Tuning a nanobody against acetoacetate decarboxylase

The starting design is a 126-residue nanobody that lays its CDR3 loop along a strand of acetoacetate decarboxylase from the Terrabacteria group, with CDR1 and CDR2 covering the surface alongside.

Target sequence: MAVIVRKWFGLGRLPADLRCQVEAEGLIYLAEYVAVTRRFTGVIPGLRASHSIASYVGALAFTEQRVLGTLSMVPKLAGRVVDARWDGPQAGAATAEISPTGLQLDLDVADVDPKFSGQLALHFKATIGEDVLSRLPRRSLAFDVPAEYVNLAVGVTYSP

Starting nanobody: QVQLQESGGGLVQAGGSLRLSCAASGSISDIIAMGWYRQAPGKEREFVAGIFVVGITFYADSVKGRFTISRDNAKNTVYLQMNSLKPEDTAVYYCAVKTGAYGPIFDQSTDSVDYWGQGTQVTVSS

Backbone model:
Amino acid sequence: MAVIVRKWFGLGRLPADLRCQVEAEGLIYLAEYVAVTRRFTGVIPGLRASHSIASYVGALAFTEQRVLGTLSMVPKLAGRVVDARWDGPQAGAATAEISPTGLQLDLDVADVDPKFSGQLALHFKATIGEDVLSRLPRRSLAFDVPAEYVNLAVGVTYSP
Amino acid sequence: QVQLQESGGGLVQAGGSLRLSCAASGSISDIIAMGWYRQAPGKEREFVAGIFVVGITFYADSVKGRFTISRDNAKNTVYLQMNSLKPEDTAVYYCAVKTGAYGPIFDQSTDSVDYWGQGTQVTVSS
Repeated sequence: MAVIVRKWFGLGRLPADLRCQVEAEGLIYLAEYVAVTRRFTGVIPGLRASHSIASYVGALAFTEQRVLGTLSMVPKLAGRVVDARWDGPQAGAATAEISPTGLQLDLDVADVDPKFSGQLALHFKATIGEDVLSRLPRRSLAFDVPAEYVNLAVGVTYSP
Repeated sequence: QVQLQESGGGLVQAGGSLRLSCAASGSISDIIAMGWYRQAPGKEREFVAGIFVVGITFYADSVKGRFTISRDNAKNTVYLQMNSLKPEDTAVYYCAVKTGAYGPIFDQSTDSVDYWGQGTQVTVSS
């Protein structure tokens, strides 16, 4: 059936080290091979976009400690774009909303780096049952993100 | 190198259906996604639907619920089933392939596409 060559096997999965970490933290939910829609309007070094829409494959995990979201990027198989503790200060440049349809990340990128401007959104499309949602410490988070996560999420096309 | 062979276009009345096919050959082990774009006269080429090699699909908002993309991995062939066709679906439809490269898997502009087919005309009469 699947003639998927082995070099793509990890695309959409958590890397082994992250998989071990989330299991040790008390895994509540894991979705691999998640469709992720990225919307971006703005300017960062190397990229200017207006209503840019891109599609990624990624993974989404909830543990007893944190929310973790990754995008698979070739040649890197997965990179973190969401990594936020439930018990964090609930302040920062990014907000995440968890719902039955997945995780919606929204970010004013000017609040990450003064050289950035615009709005970045990621939607991790997942069906999340009420049995999972009821186990989460919260469904709305606010947190800081490093600039590196913005670069990963926009797939930095360096300025020529 | 990847070669793409498209088929299935034609003339159909509004409300009708067509099925497009695109067979890939050559260096097919590098393909990570296949899909369809379309270009109406006087307009830029736009994304229609894509399928990731692991089976995940994504669609432009304008075709959701009407078009279905699928893939036969044994034949390296992607299909676009187009139902409830409208005159605004009239365009040349291009098969598109993304191979293992940096960046997003599909940008809904054309910049992420590594190989294009020659196109097949779909005409929907009112």

Residues are numbered sequentially along each chain, with no antibody scheme. In CDR3, Ile105 and Phe106 form backbone hydrogen bonds with target Ser55, and Gln108 does the same with target Ile53. In CDR2, Phe52 and Ile56 cover a largely hydrophobic patch around target Val57. CDR1 leans on target Trp8, while its Asp30 makes a salt bridge to target Lys7.

All structures and outcomes here come from computation, and none from experiment. Each mutant is built on the best design so far, called the reference, and compared with it.

What happens with I56L and Q108D? The predicted effect is positive, and this mutant becomes the reference. Leu56 stays against target Ala35 and Val57 but leaves Tyr33. Asp108 keeps the backbone pairing with target Ile53, adds a hydrogen bond to that residue's backbone and rests against target Ser52. The extra bond may steady CDR3, though either substitution could be responsible.

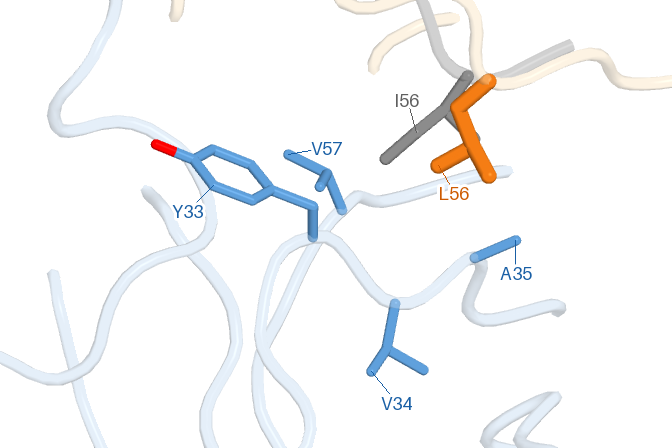
I56L, with the old side chain in gray, the new one in orange, and target Tyr33, Ala35 and Val57 in blue. Dashes in these pictures mark polar contacts in a single prediction; only those that persist from model to model count as bonds in the text.

How do F52R and P104M fare? This mutant is far inferior by the score, and it cannot be placed reliably on the target. In the reference, Phe52 touches target Leu11 and Val57, and Pro104 sits on target Ala54 and Tyr56. A charge among hydrophobic groups and the loss of proline's rigidity are both plausible costs.

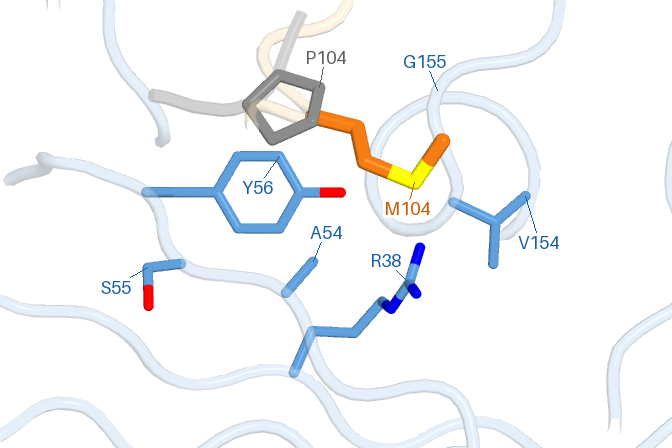
P104M beside target Ala54, Ser55 and Tyr56.

What about L56H, F58V and I105E? The predicted effect is strongly negative, with no trustworthy model of the complex. The three original side chains together cover target Ala35 and the strand from Ser55 to Val57. Shrinking one and making two polar probably undermines that packing.

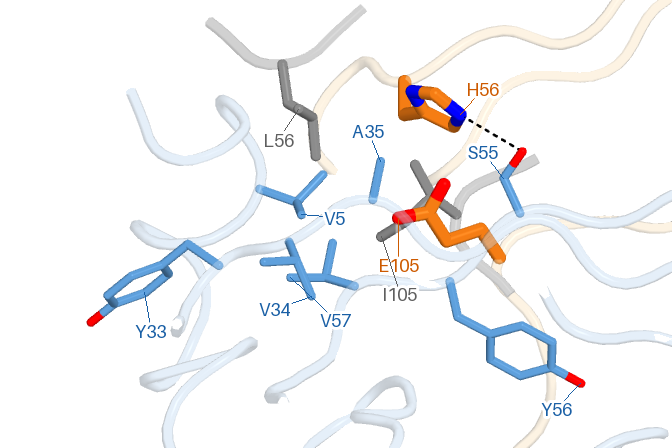
I105E and L56H near target Ala35, Ser55, Tyr56 and Val57.

What comes of I28L, F106W and D107Y? By the score, the result is far inferior. Phe106 had a backbone hydrogen bond to target Ser55, which Trp106 only grazes, and framework Asp61 loses its salt bridge to target Arg39. Tyr107 adds contact with target Ile53 and Leu28 brushes target Ile4, apparently too little to offset the disturbed pairing.

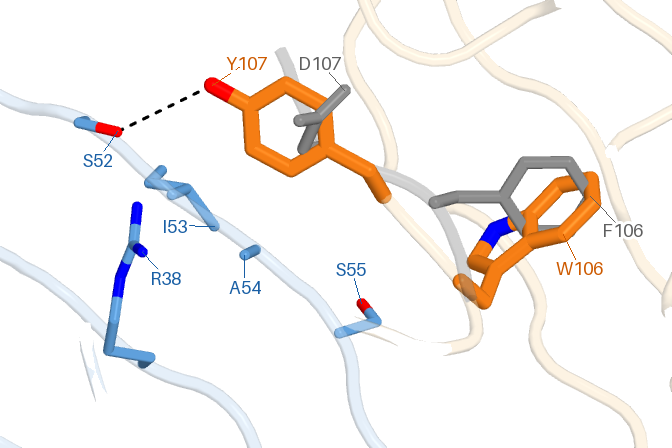
D107Y and F106W along target Ile53, Ala54 and Ser55.

Do I32M and F58Y change anything? The predicted effect is about neutral, so the reference stays. Met32 lies against target Trp8, as isoleucine did. Tyr58 keeps phenylalanine's contacts and adds packing and a hydrogen bond to the backbone of target Tyr56, a bond that may only repay the cost of taking the hydroxyl out of water.

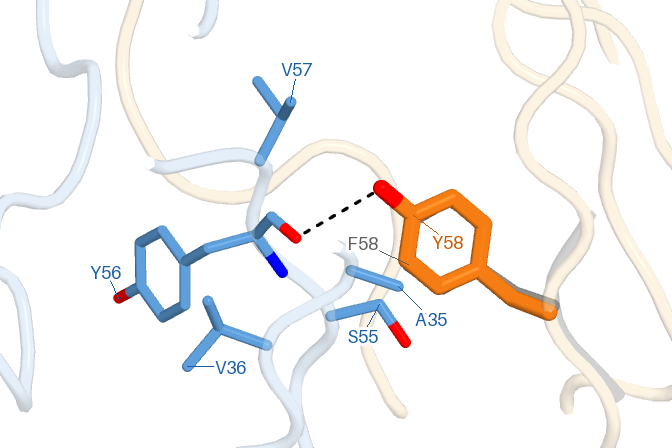
F58Y with target Ala35, Ser55 and Tyr56.

Where do F52I, V54I and Y102R lead? The mutant is roughly level by the score and is not kept. Ile52 holds target Val57 but gives up Leu11, which the nanobody's Ile54 and Ile32 now reach, so hydrophobic contact seems merely redistributed. Position 102 remains at the fringe of the interface.

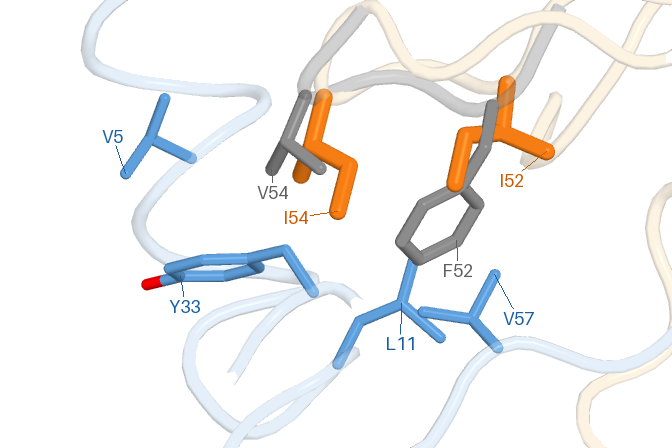
V54I and F52I near target Leu11, Tyr33 and Val57.

How does the design respond to D30G, F52Y and D107Y? The predicted effect is large and negative. Gly30 cannot make the salt bridge to target Lys7. Tyr52 leaves target Leu11 and hydrogen bonds to the target backbone from Ser55 to Val57, while Tyr107 stays on target Ala54. The lost charge pair and hydrophobic contact may outweigh those new bonds.

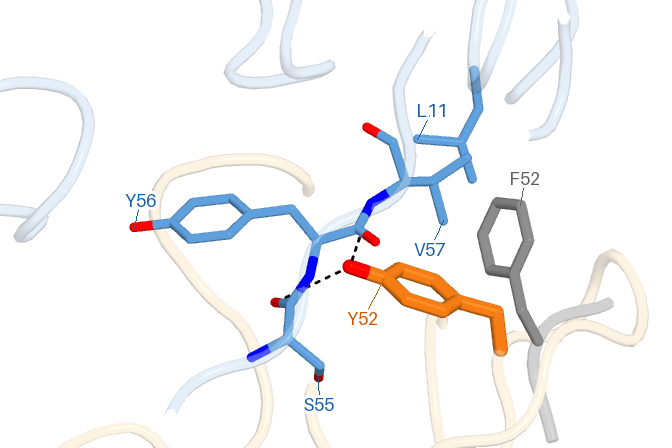
F52Y among target Leu11, Ser55, Tyr56 and Val57.

And I31F with I105G and D108G? This combination is far inferior by the score, and its placement is uncertain. Ile31 only skimmed target Trp8, but Ile105 and Asp108 both paired with the target strand. Glycine removes their side chains and probably makes the paired segment too flexible.

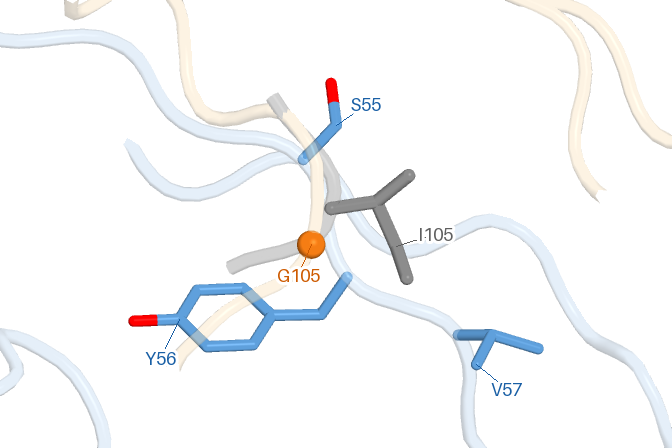
I105G laid onto the earlier design's pose, with target Ser55, Tyr56 and Val57.

What do I32L, Y102R and I105L do together? The mutant is superior by the score, and all three substitutions carry forward. Leu105 keeps the backbone bond to target Ser55 while its side chain shifts from target Ser55 and Tyr56 to Val57 and Met73. Leu32 also reaches target Met73 without leaving Trp8, and Arg102 makes only glancing contact. Enclosing the hydrophobic methionine with two leucines is a plausible source of the gain.

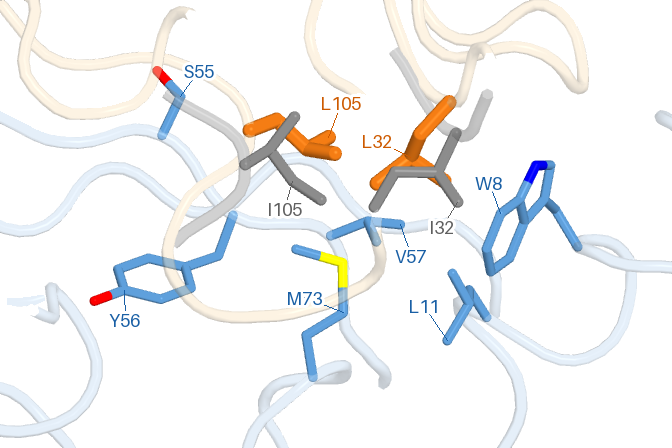
I105L and I32L with target Trp8, Val57 and Met73.

What follows from P104V and L105F? A strongly negative predicted effect. Val104 loses proline's close fit on target Ala54 and Tyr56. Phe105 rests on target Tyr56 instead of Val57 and Met73, and its backbone bond to target Ser55 is gone, suggesting that the loop no longer lies flush.

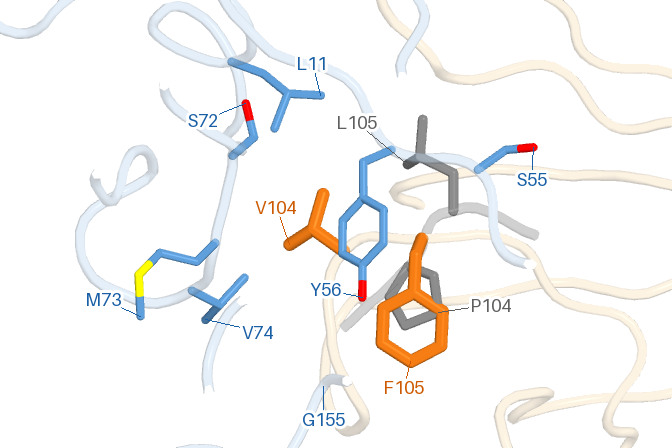
P104V and L105F near target Ser55, Tyr56 and Met73.

How do L105V and D107N compare with the reference? They leave the design far inferior by the score. Val105 preserves the backbone bond but contacts target Tyr56 in place of Val57 and Met73, and the neighboring Phe106 stops packing against target Ser55. Valine may be too short here. Asn107 still touches target Ala54, although its lost charge could also matter.

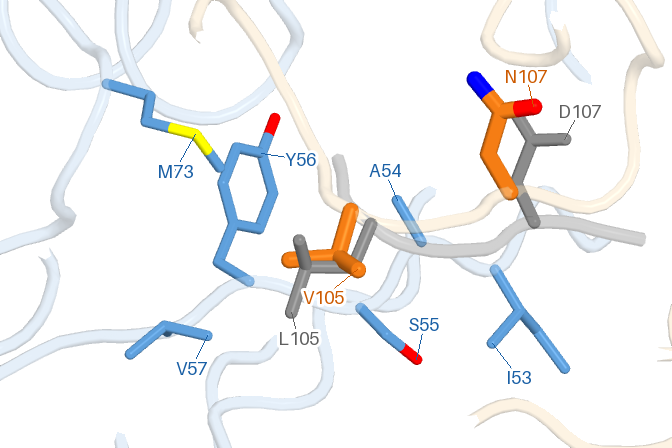
L105V and D107N with target Ala54, Tyr56, Val57 and Met73.

What is the effect of V54G, R102G and D108Q? It is predicted to be negative. Gly54 gives up valine's contacts with target Phe9 and Tyr33, and the nanobody's Leu105 slips off target Met73. Gly102 gains a backbone bond to target Val74, and Gln108 still pairs with target Ile53, so the contacts single out no cause.

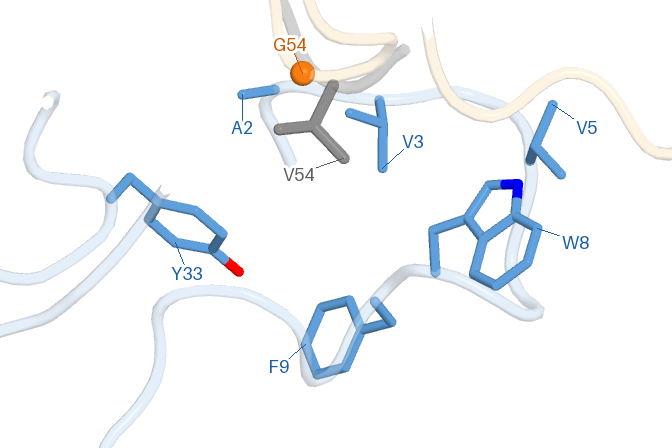
V54G near target Ala2, Val3, Phe9 and Tyr33.

What if V54G comes with L56V and S109N instead? This mutant is superior by the score and becomes the reference. Gly54 again leaves target Tyr33, but Val56 now covers it, keeping target Ala35 and releasing Val57. Asn109, like the serine before it, makes no lasting contact. The nanobody's Ile31, Leu32 and Ala101 all lose interactions with target Trp8, so the contacts do not fully explain the gain.

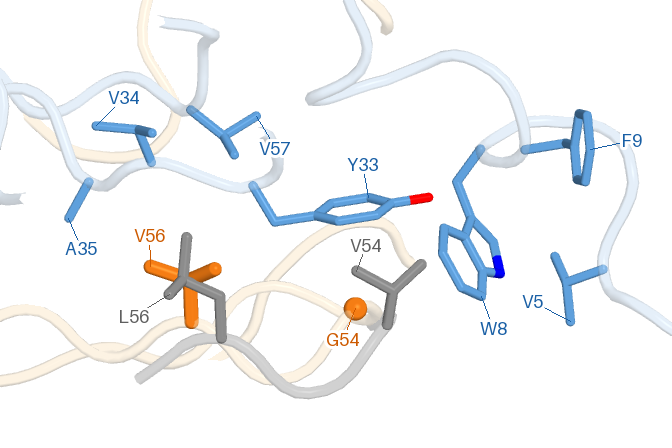
L56V and V54G with target Trp8, Tyr33, Ala35 and Val57.

How do A101R, R102G and D108L turn out? Their predicted effect is strongly negative, and no dependable binding geometry emerges. Ala101 and Arg102 had only faint contact with target Met73, whereas Asp108 hydrogen bonded to the backbone of target Ile53. Leucine's side chain cannot do that, though the other substitutions may also reshape the loop.

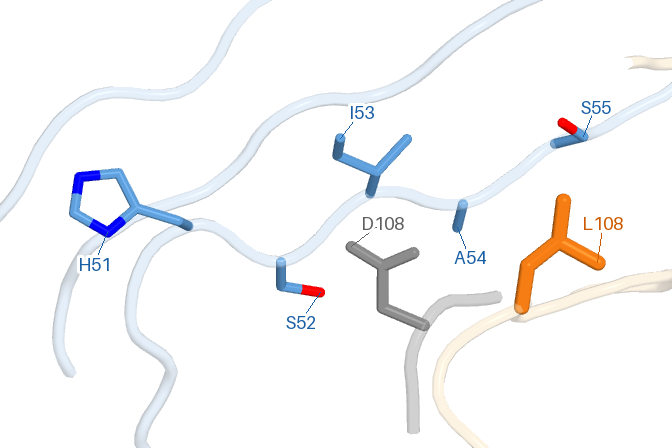
D108L beside target His51, Ser52 and Ile53.

What do D30T, G100E and P104I bring? By the score, a far inferior design. Thr30 loses the salt bridge to target Lys7, and Glu100 scarcely reaches that lysine. Ile104 keeps proline's partners, but the nanobody's Leu32 and Lys98 come away from target Met73, hinting at a shift in the loops.

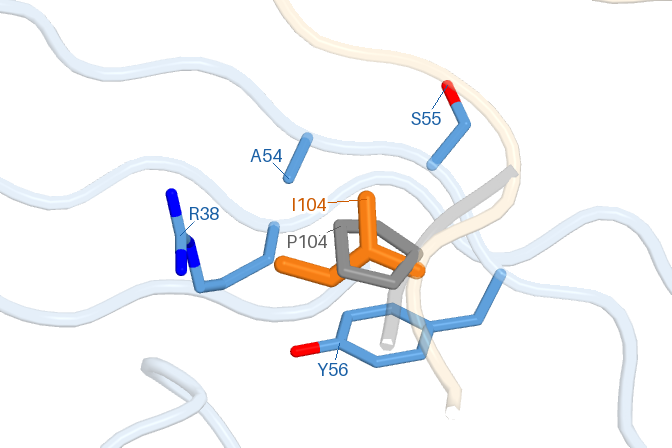
P104I against target Ala54, Ser55 and Tyr56.

The best design overall carries I32L, V54G, I56V, Y102R, I105L, Q108D and S109N. It is far superior to the start by the score, and its interface is predicted with confidence.

Final nanobody: QVQLQESGGGLVQAGGSLRLSCAASGSISDILAMGWYRQAPGKEREFVAGIFVGGVTFYADSVKGRFTISRDNAKNTVYLQMNSLKPEDTAVYYCAVKTGARGPLFDDNTDSVDYWGQGTQVTVSS

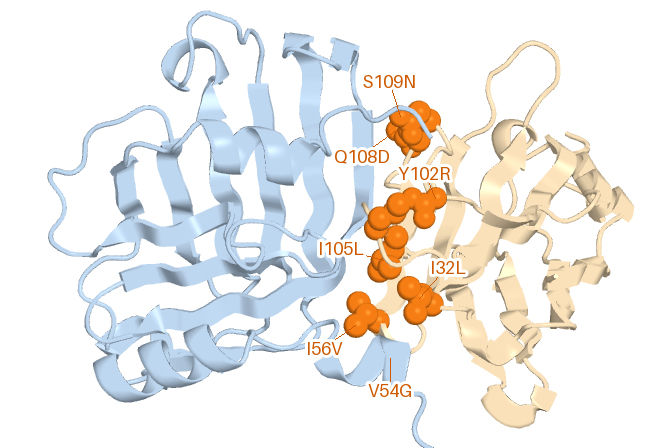
The whole final complex, with the target in pale blue, the nanobody in pale orange and side chains that differ from the start as orange spheres.

The predictions favor a binder that pairs its backbone with the target strand, through positions 105 and 106 at target Ser55 and position 108 at target Ile53. The preferred segment has rigid Pro104, a Leu105 that reaches target Val57 and Met73, aromatic Phe106, small acidic Asp107 and hydrogen-bonding Asp108. Just before it, Gly103 bonds to the backbone of target Met73.

Around that segment, they favor hydrophobic side chains at binder positions 32, 52, 53, 56 and 58, covering target Trp8, Leu11, Tyr33, Ala35, Val57 and Met73. Acidic residues at binder positions 30 and 61 meet target Lys7 and Arg39, while positions 54 and 102 appear more forgiving.

The substitutions always came in groups, so the warnings are inferences. Still, the predictions argue against replacing the binder's Asp30, Pro104 or Asp107, putting charged or polar groups at 52, 56 or 105, making 105 smaller or aromatic, and placing glycine or leucine at 108.